The target is a winged helix-turn-helix domain-containing protein from Halobacteria.

Target sequence: MNERKSAHWMKQLDERILEYIDRDGMATPRMMARDRAFTASPSHIWERCQMLYYIRFVEPIYSDMYDLTTDGMLYLQGKIDADHRPKPTVERVLGG

Starting binder sequence: SLSKIEKFEKLLKIFGVPYNSKAIVLIRAVFYKRFPDFDDEGYDEEDLEEIEEYYKKKYGEENFEALVEIIEEKFDEFEAAQ

This is the structural model for those sequences.
């Protein structure tokens, strides 16, 4: 089992989101916030989903439901390096 | 008895802001500065500076400060009603 190659900007919450979707399938931030693995609001989880979407580890299916991409799955398997992707800053994620 | 997360969610309904809108980032940052034990992975100092810089650039400093004051006023109103 290879260790994940996380990025310096990633939060532990990001790891919990990816793991949840990998285990249980696509989900909304509200669904995830109910799981005991999370001590974060749905809005905080949603914010992190925007960061993870920017680097294409998750993608929205419709509305606020997110699924893993192939890259997200490969990241969890330790096969790709998140720190080589452009950092999802507030300006990059929220800016027009 | 309500967790700070539950209080934050109630405040969002008072603001009339969907939990999944871009406006949440500023509101959450203002809430976190007032209640720094808000959740287990709140913003660090660099996160807060980045958020403030973005919104100051977007709205200008005077409008940004006025917006923060409005947000804080709503927090006060919510707490007084508890």
């Amino acid at each position: 089992m290879n260790e994940r190659k996380s990025a310096h900007w990633m939060k532990q919450l990001d790891e919990r989101i990816l793991e949840y979707i990998d285990r249980d399938g696509m989900a909304t931030p509200r669904m995830m916030a109910r799981d005991r693995a999370f001590t974060a609001s749905p809005s905080h989880i949603w914010e992190r989903c925007q960061m993870l979407y920017y680097i294409r580890f998750v993608e929205p299916i419709y509305s606020d439901m997110y699924d893993l991409t192939t890259d997200g799955m490969l990241y969890l398997q330790g096969k790709i390096d998140a720190d080589h992707r452009p950092k999802p800053t507030v300006e990059r994620v929220l800016g027009g | 008895s309500l967790s700070k997360i539950e209080k934050f969610e109630k405040l969002l309904k008072i603001f009339g802001v969907p939990y999944n809108s871009k406006a949440i980032v500023l509101i959450r940052a203002v809430f976190y500065k007032r209640f720094p034990d808000f959740d287990d992975e709140g913003y660090d100092e660099e996160d807060l500076e980045e958020i403030e810089e973005y919104y100051k650039k977007k709205y200008g400093e005077e409008n940004f400060e006025a917006l923060v004051e409005i947000i804080e006023e709503k927090f006060d109103e919510f707490e007084a009603a508890q």

Every structure and binding outcome described here is computed, not measured.

Trial 1 combines N20Y and E50M. Binder Asn20 rests against target Trp46, while binder Glu50 touches target Thr89 and Val90 and hydrogen-bonds to the Val90 backbone. The pair is predicted to be very harmful and is dropped. No reliable complex emerges; crowding by tyrosine or loss of the hydrogen bond could be responsible.

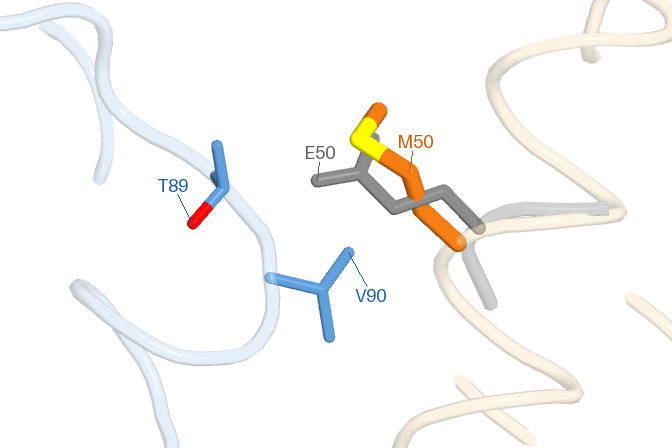
E50M beside target Thr89 and Val90, with the old side chain in gray, the new one in orange and target residues in blue. Each close-up shows one of several predicted models, with close polar atoms joined by dashes; the text follows the consensus of the predictions, so the two can differ.

Trial 2 introduces E9I and R28I in the binder's first and second helices. Glu9 forms a salt bridge with target Arg30 and touches Pro42; Arg28 hydrogen-bonds to target His44 and pairs with Glu47. The changes are predicted to be severely harmful, leaving the placement uncertain and the starting design ahead. Isoleucine can sustain neither salt bridge, a likely cause.

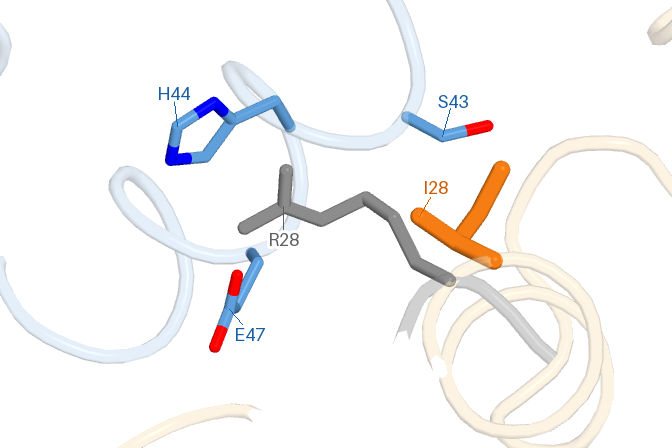
R28I with target Ser43, His44 and Glu47.

Trial 3 tests D40E, at a binder loop residue that only grazes target Thr39. This substitution is predicted to be helpful and gives a new running best. Glu40 lies against target Ala40 and His44 and hydrogen-bonds to the histidine, probably because its extra methylene extends the carboxylate's reach. Elsewhere, binder Tyr19 gains a backbone hydrogen bond to target Ser43, and binder Ile24 meets target Trp46.

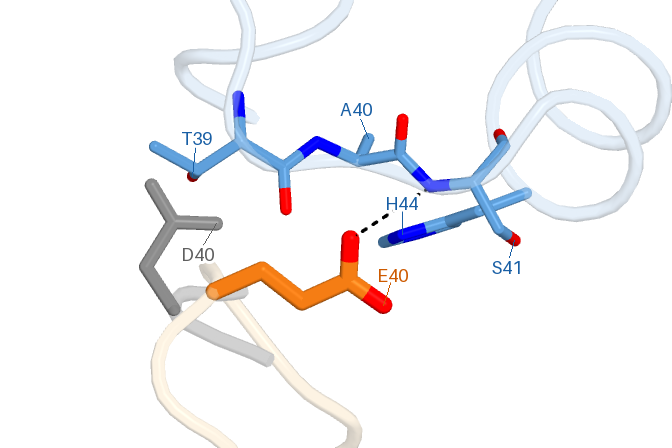
D40E with target Thr39, Ala40, Ser41 and His44.

Trial 4 pairs Y19W with I24K. The binder's loop residue Tyr19 nestles among target Pro29, Arg30, Pro42 and Trp46 and hydrogen-bonds to Ser43 and Asp64; Ile24 contacts target Ser43 and Trp46. Predicted to be strongly harmful, the variant is discarded without a dependable pose. Tryptophan may fit the tyrosine site poorly, or lysine's charge may be unwelcome there.

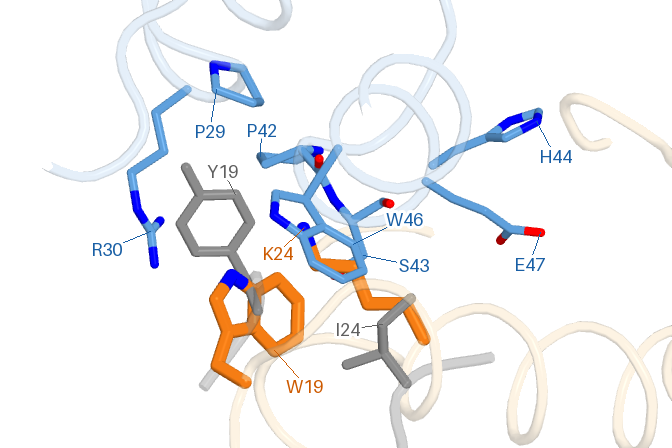
Y19W and I24K laid onto the earlier pose, near target Pro29, Arg30, Pro42, Ser43 and Trp46.

Trial 5 makes K22M and E41V. Binder Lys22 touches target Leu94 and hydrogen-bonds to its backbone, while binder Glu41 lies along target Lys11 and Gln12, bonding to the Gln12 and Leu13 backbone. The combination is predicted to be harmful and is set aside. Met22 contacts target Trp46, Gln50 and Leu94, but Val41 merely brushes His44. The added nonpolar contact apparently does not repay the lost hydrogen bonds.

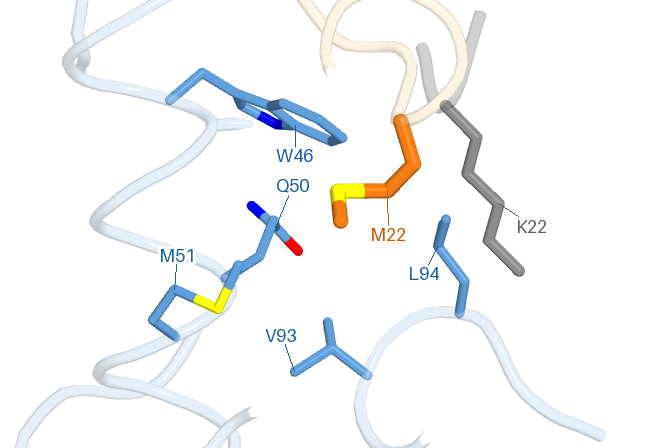
K22M near target Trp46, Gln50 and Leu94.

In trial 6, Y54L replaces a tyrosine in the binder's third helix that covers target Val90, Glu91, Leu94 and Gly95. Leucine is predicted to be harmful, with no trustworthy pose, so tyrosine stays. A smaller, branched side chain probably covers this patch less well than a flat ring.

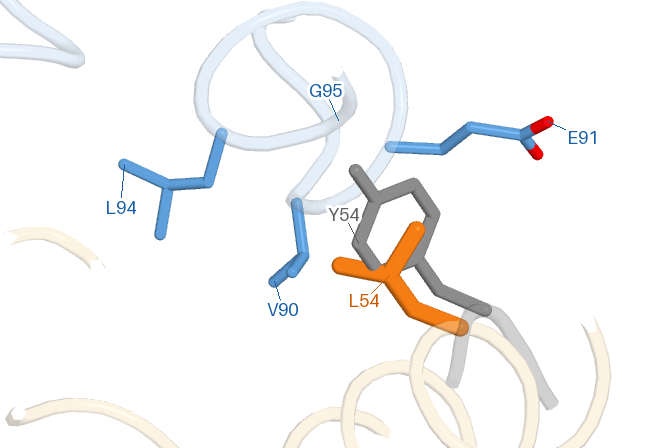
Y54L with target Val90, Glu91, Leu94 and Gly95.

Trial 7 applies E41D and Y54F, at the binder residues facing target Lys11 to Leu13 and the Val90 patch, respectively. Together they are predicted to be helpful, and both enter the running best. Asp41 keeps the hydrogen bonds to the target backbone and lies against Leu13 as well, Phe54 retains the ring's contacts, and binder Gly42 gains a backbone hydrogen bond to target Lys11. The shorter acid may draw the loop closer, although neither substitution is isolated.

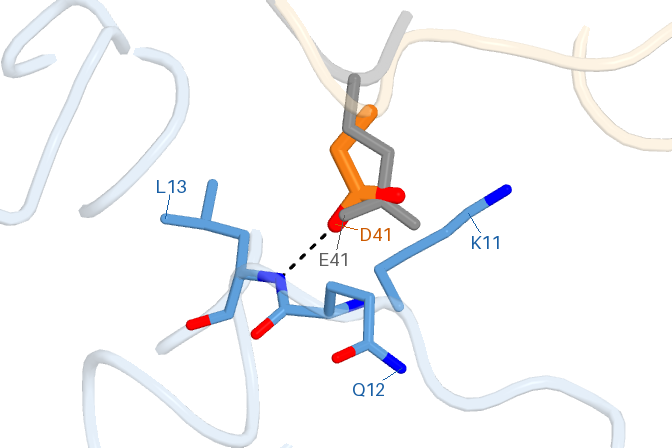
E41D with target Lys11, Gln12 and Leu13.

Trial 8 lengthens binder Asp47, a third-helix salt-bridge partner of target Lys11, through D47E. The longer acid is predicted to be harmful and is not kept. The salt bridge survives, but binder Gly42 loses its bond to Lys11 and binder Glu50 leaves target Thr89. The extra length may shift the neighbouring contacts out of register.

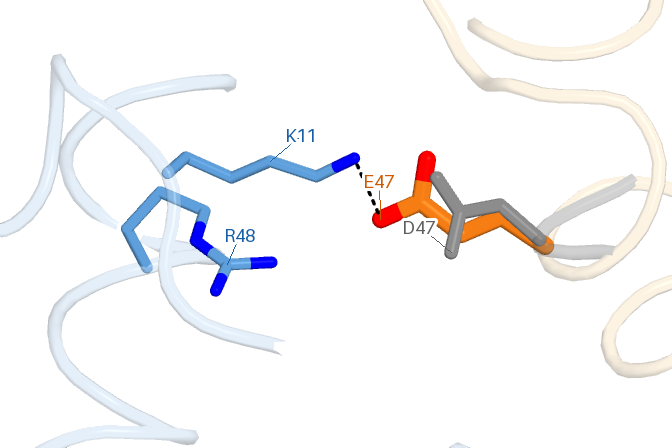
D47E with target Lys11 and Arg48.

Trial 9 combines Y19F and G42E. Binder Tyr19 hydrogen-bonds to target Asp64 from its site beside Pro29 and Pro42, and binder Gly42 bonds through its backbone to target Lys11. This pair is predicted to be highly harmful and is rejected, with the binding mode unresolved. Losing the tyrosine hydroxyl or glycine's backbone freedom could explain it.

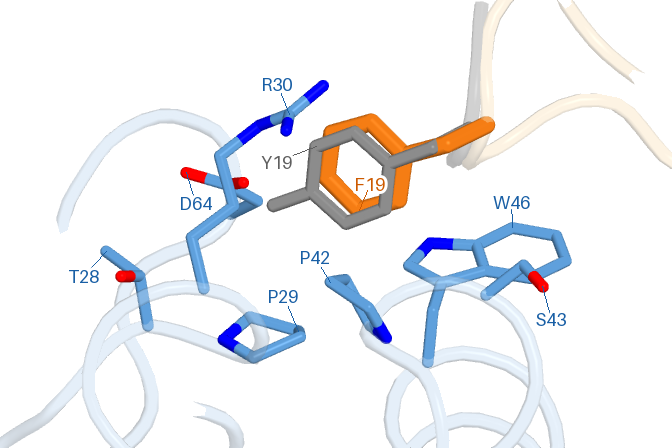
Y19F near target Pro29, Arg30, Pro42, Trp46 and Asp64.

Trial 10, E9K, reverses the charge of the binder residue that pairs with target Arg30 and touches Pro42. On its own, this is predicted to be very harmful, and Glu9 is retained. No credible pose remains, probably because an attraction to the arginine becomes a repulsion.

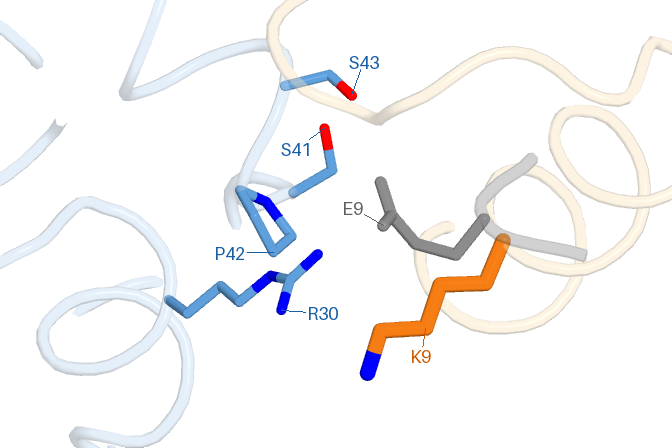
E9K with target Arg30, Ser41, Pro42 and Ser43.

Trial 11 tests G42D and F54Y, changing the binder glycine bonded to target Lys11 and the ring over the Val90 patch. The result is predicted to be harmful, and the running best stands. Asp42 hardly reaches target Lys11 or His44, and Tyr54 no longer touches target Gly95. Binder Asp44 gains a salt bridge to Lys11, but binder Tyr43 loses target Glu47. As in trial 9, the loop may need glycine, though the restored hydroxyl could contribute.

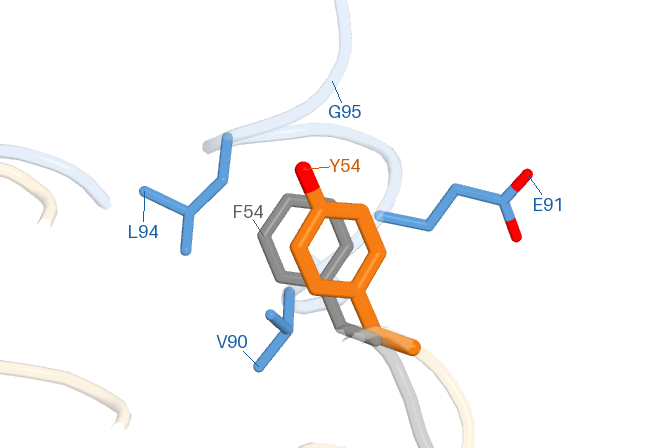
F54Y with target Val90, Glu91, Leu94 and Gly95.

Trial 12 introduces R28Y and E50D. Binder Arg28 engages target His44 and Glu47, while binder Glu50 at this stage pairs with target Lys87 and touches Thr89. The substitutions are predicted to be severely harmful and are abandoned, as no convincing complex forms. Tyrosine lacks the charge that complements Glu47, and aspartate may fall short of its partners.

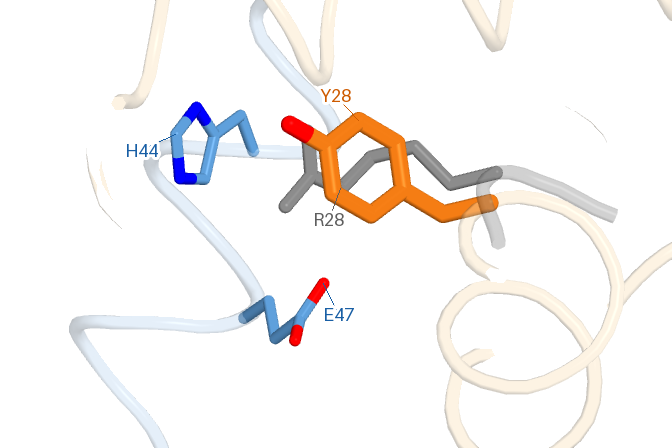
R28Y laid onto the earlier pose, with target His44 and Glu47.

Trial 13 makes I5L and N20R. Ile5, in the binder's first helix, sits against target Ala40 and Ser41, and binder Asn20 against target Trp46. The variant is predicted to be strongly harmful and goes no further. Its placement is uncertain, so contacts cannot identify the cause, but both tyrosine and arginine at position 20 are much bulkier than asparagine.

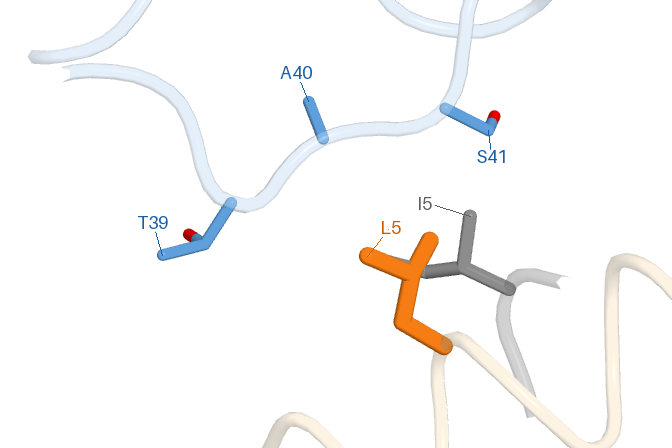
I5L with target Thr39, Ala40 and Ser41.

Trial 14 pairs I24A with D39E. Binder Ile24 contacts target Ser43 and Trp46; binder Asp39 here touches target Ala40 and hydrogen-bonds to His44. The pair is predicted to be helpful and becomes the running best. Both new side chains make little contact, and some hydrogen bonds disappear, but binder Val25 gains target Trp46, Arg28 settles against target Glu47, and Glu40 meets target Ala40. Alanine may let the second helix seat differently, though the contacts do not clearly explain the gain.

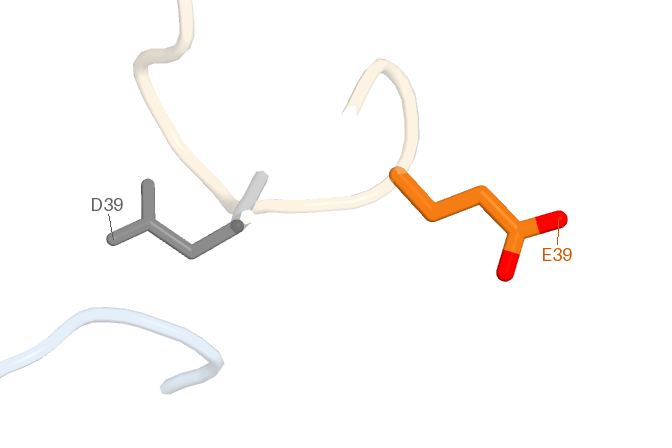
D39E, with the old binder laid onto the new pose and no target residue close enough to be drawn.

Trial 15 applies E9N and D44T to binder acids that form salt bridges with target Arg30 and Lys11, respectively. Neutralizing them is predicted to be very harmful, so both acids remain. Asn9 only skims target Ser41 and Pro42, and Thr44 scarcely meets Lys11. The missing charge pairs are the likely reason.

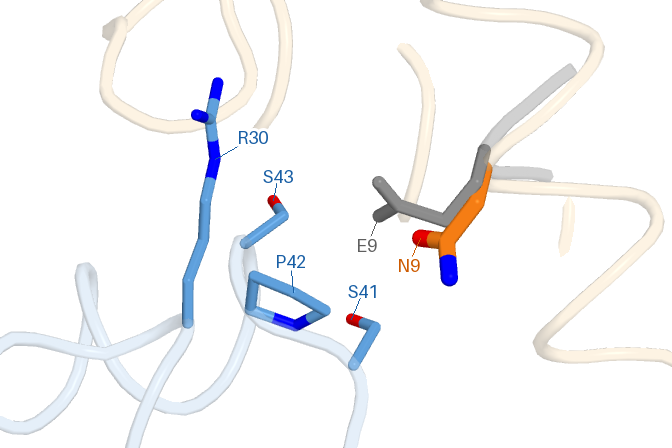
E9N with target Arg30, Ser41, Pro42 and Ser43.

Trial 16 combines E9A and F54E, replacing the binder's partner for target Arg30 and its ring over the Val90 patch. These changes are predicted to be highly harmful and are not adopted. No reliable pose is found, plausibly because a salt bridge is lost and an acid now faces a largely nonpolar surface beside target Glu91.

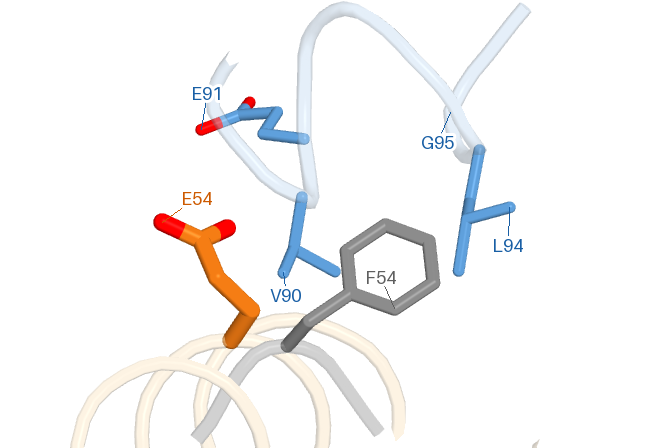
F54E laid onto the earlier pose, with target Val90, Glu91, Leu94 and Gly95.

The overall best is the trial 14 design, carrying I24A, D39E, D40E, E41D and Y54F. It is predicted to be a large improvement on the start, with a confidently modelled interface.

Final binder sequence: SLSKIEKFEKLLKIFGVPYNSKAAVLIRAVFYKRFPDFEEDGYDEEDLEEIEEFYKKKYGEENFEALVEIIEEKFDEFEAAQ

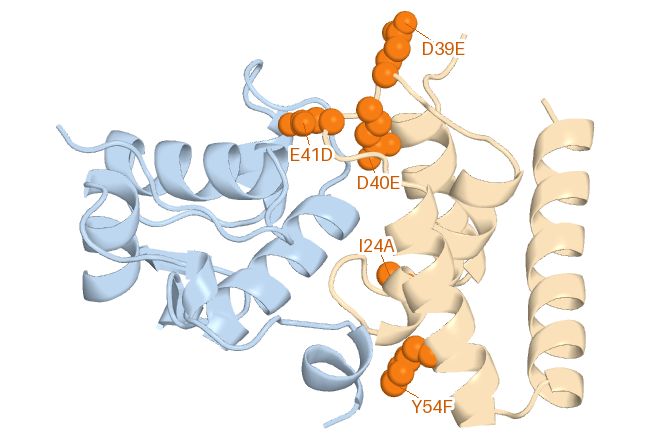
The final complex, with the target in pale blue, the binder in pale orange and side chains that differ from the start as orange spheres.

For this target, the predictions favor complementary charges: binder Glu9 opposite target Arg30, Arg28 opposite target Glu47, and Asp44 and Asp47 beside target Lys11. Length matters too, with glutamate preferred at binder position 40, reaching target His44, and aspartate at 47. They also favor an aromatic ring at binder position 54 over target Val90 and Leu94, and Tyr19 beside target Pro29, Pro42 and Asp64. Paired substitutions give weaker support to binder Ala24, Asp41, Gly42 and Glu50. The changes to avoid are charge reversal at position 9, a nonaromatic residue at 54 and, less certainly, removal of salt-bridging charges or added bulk at 20 and 42.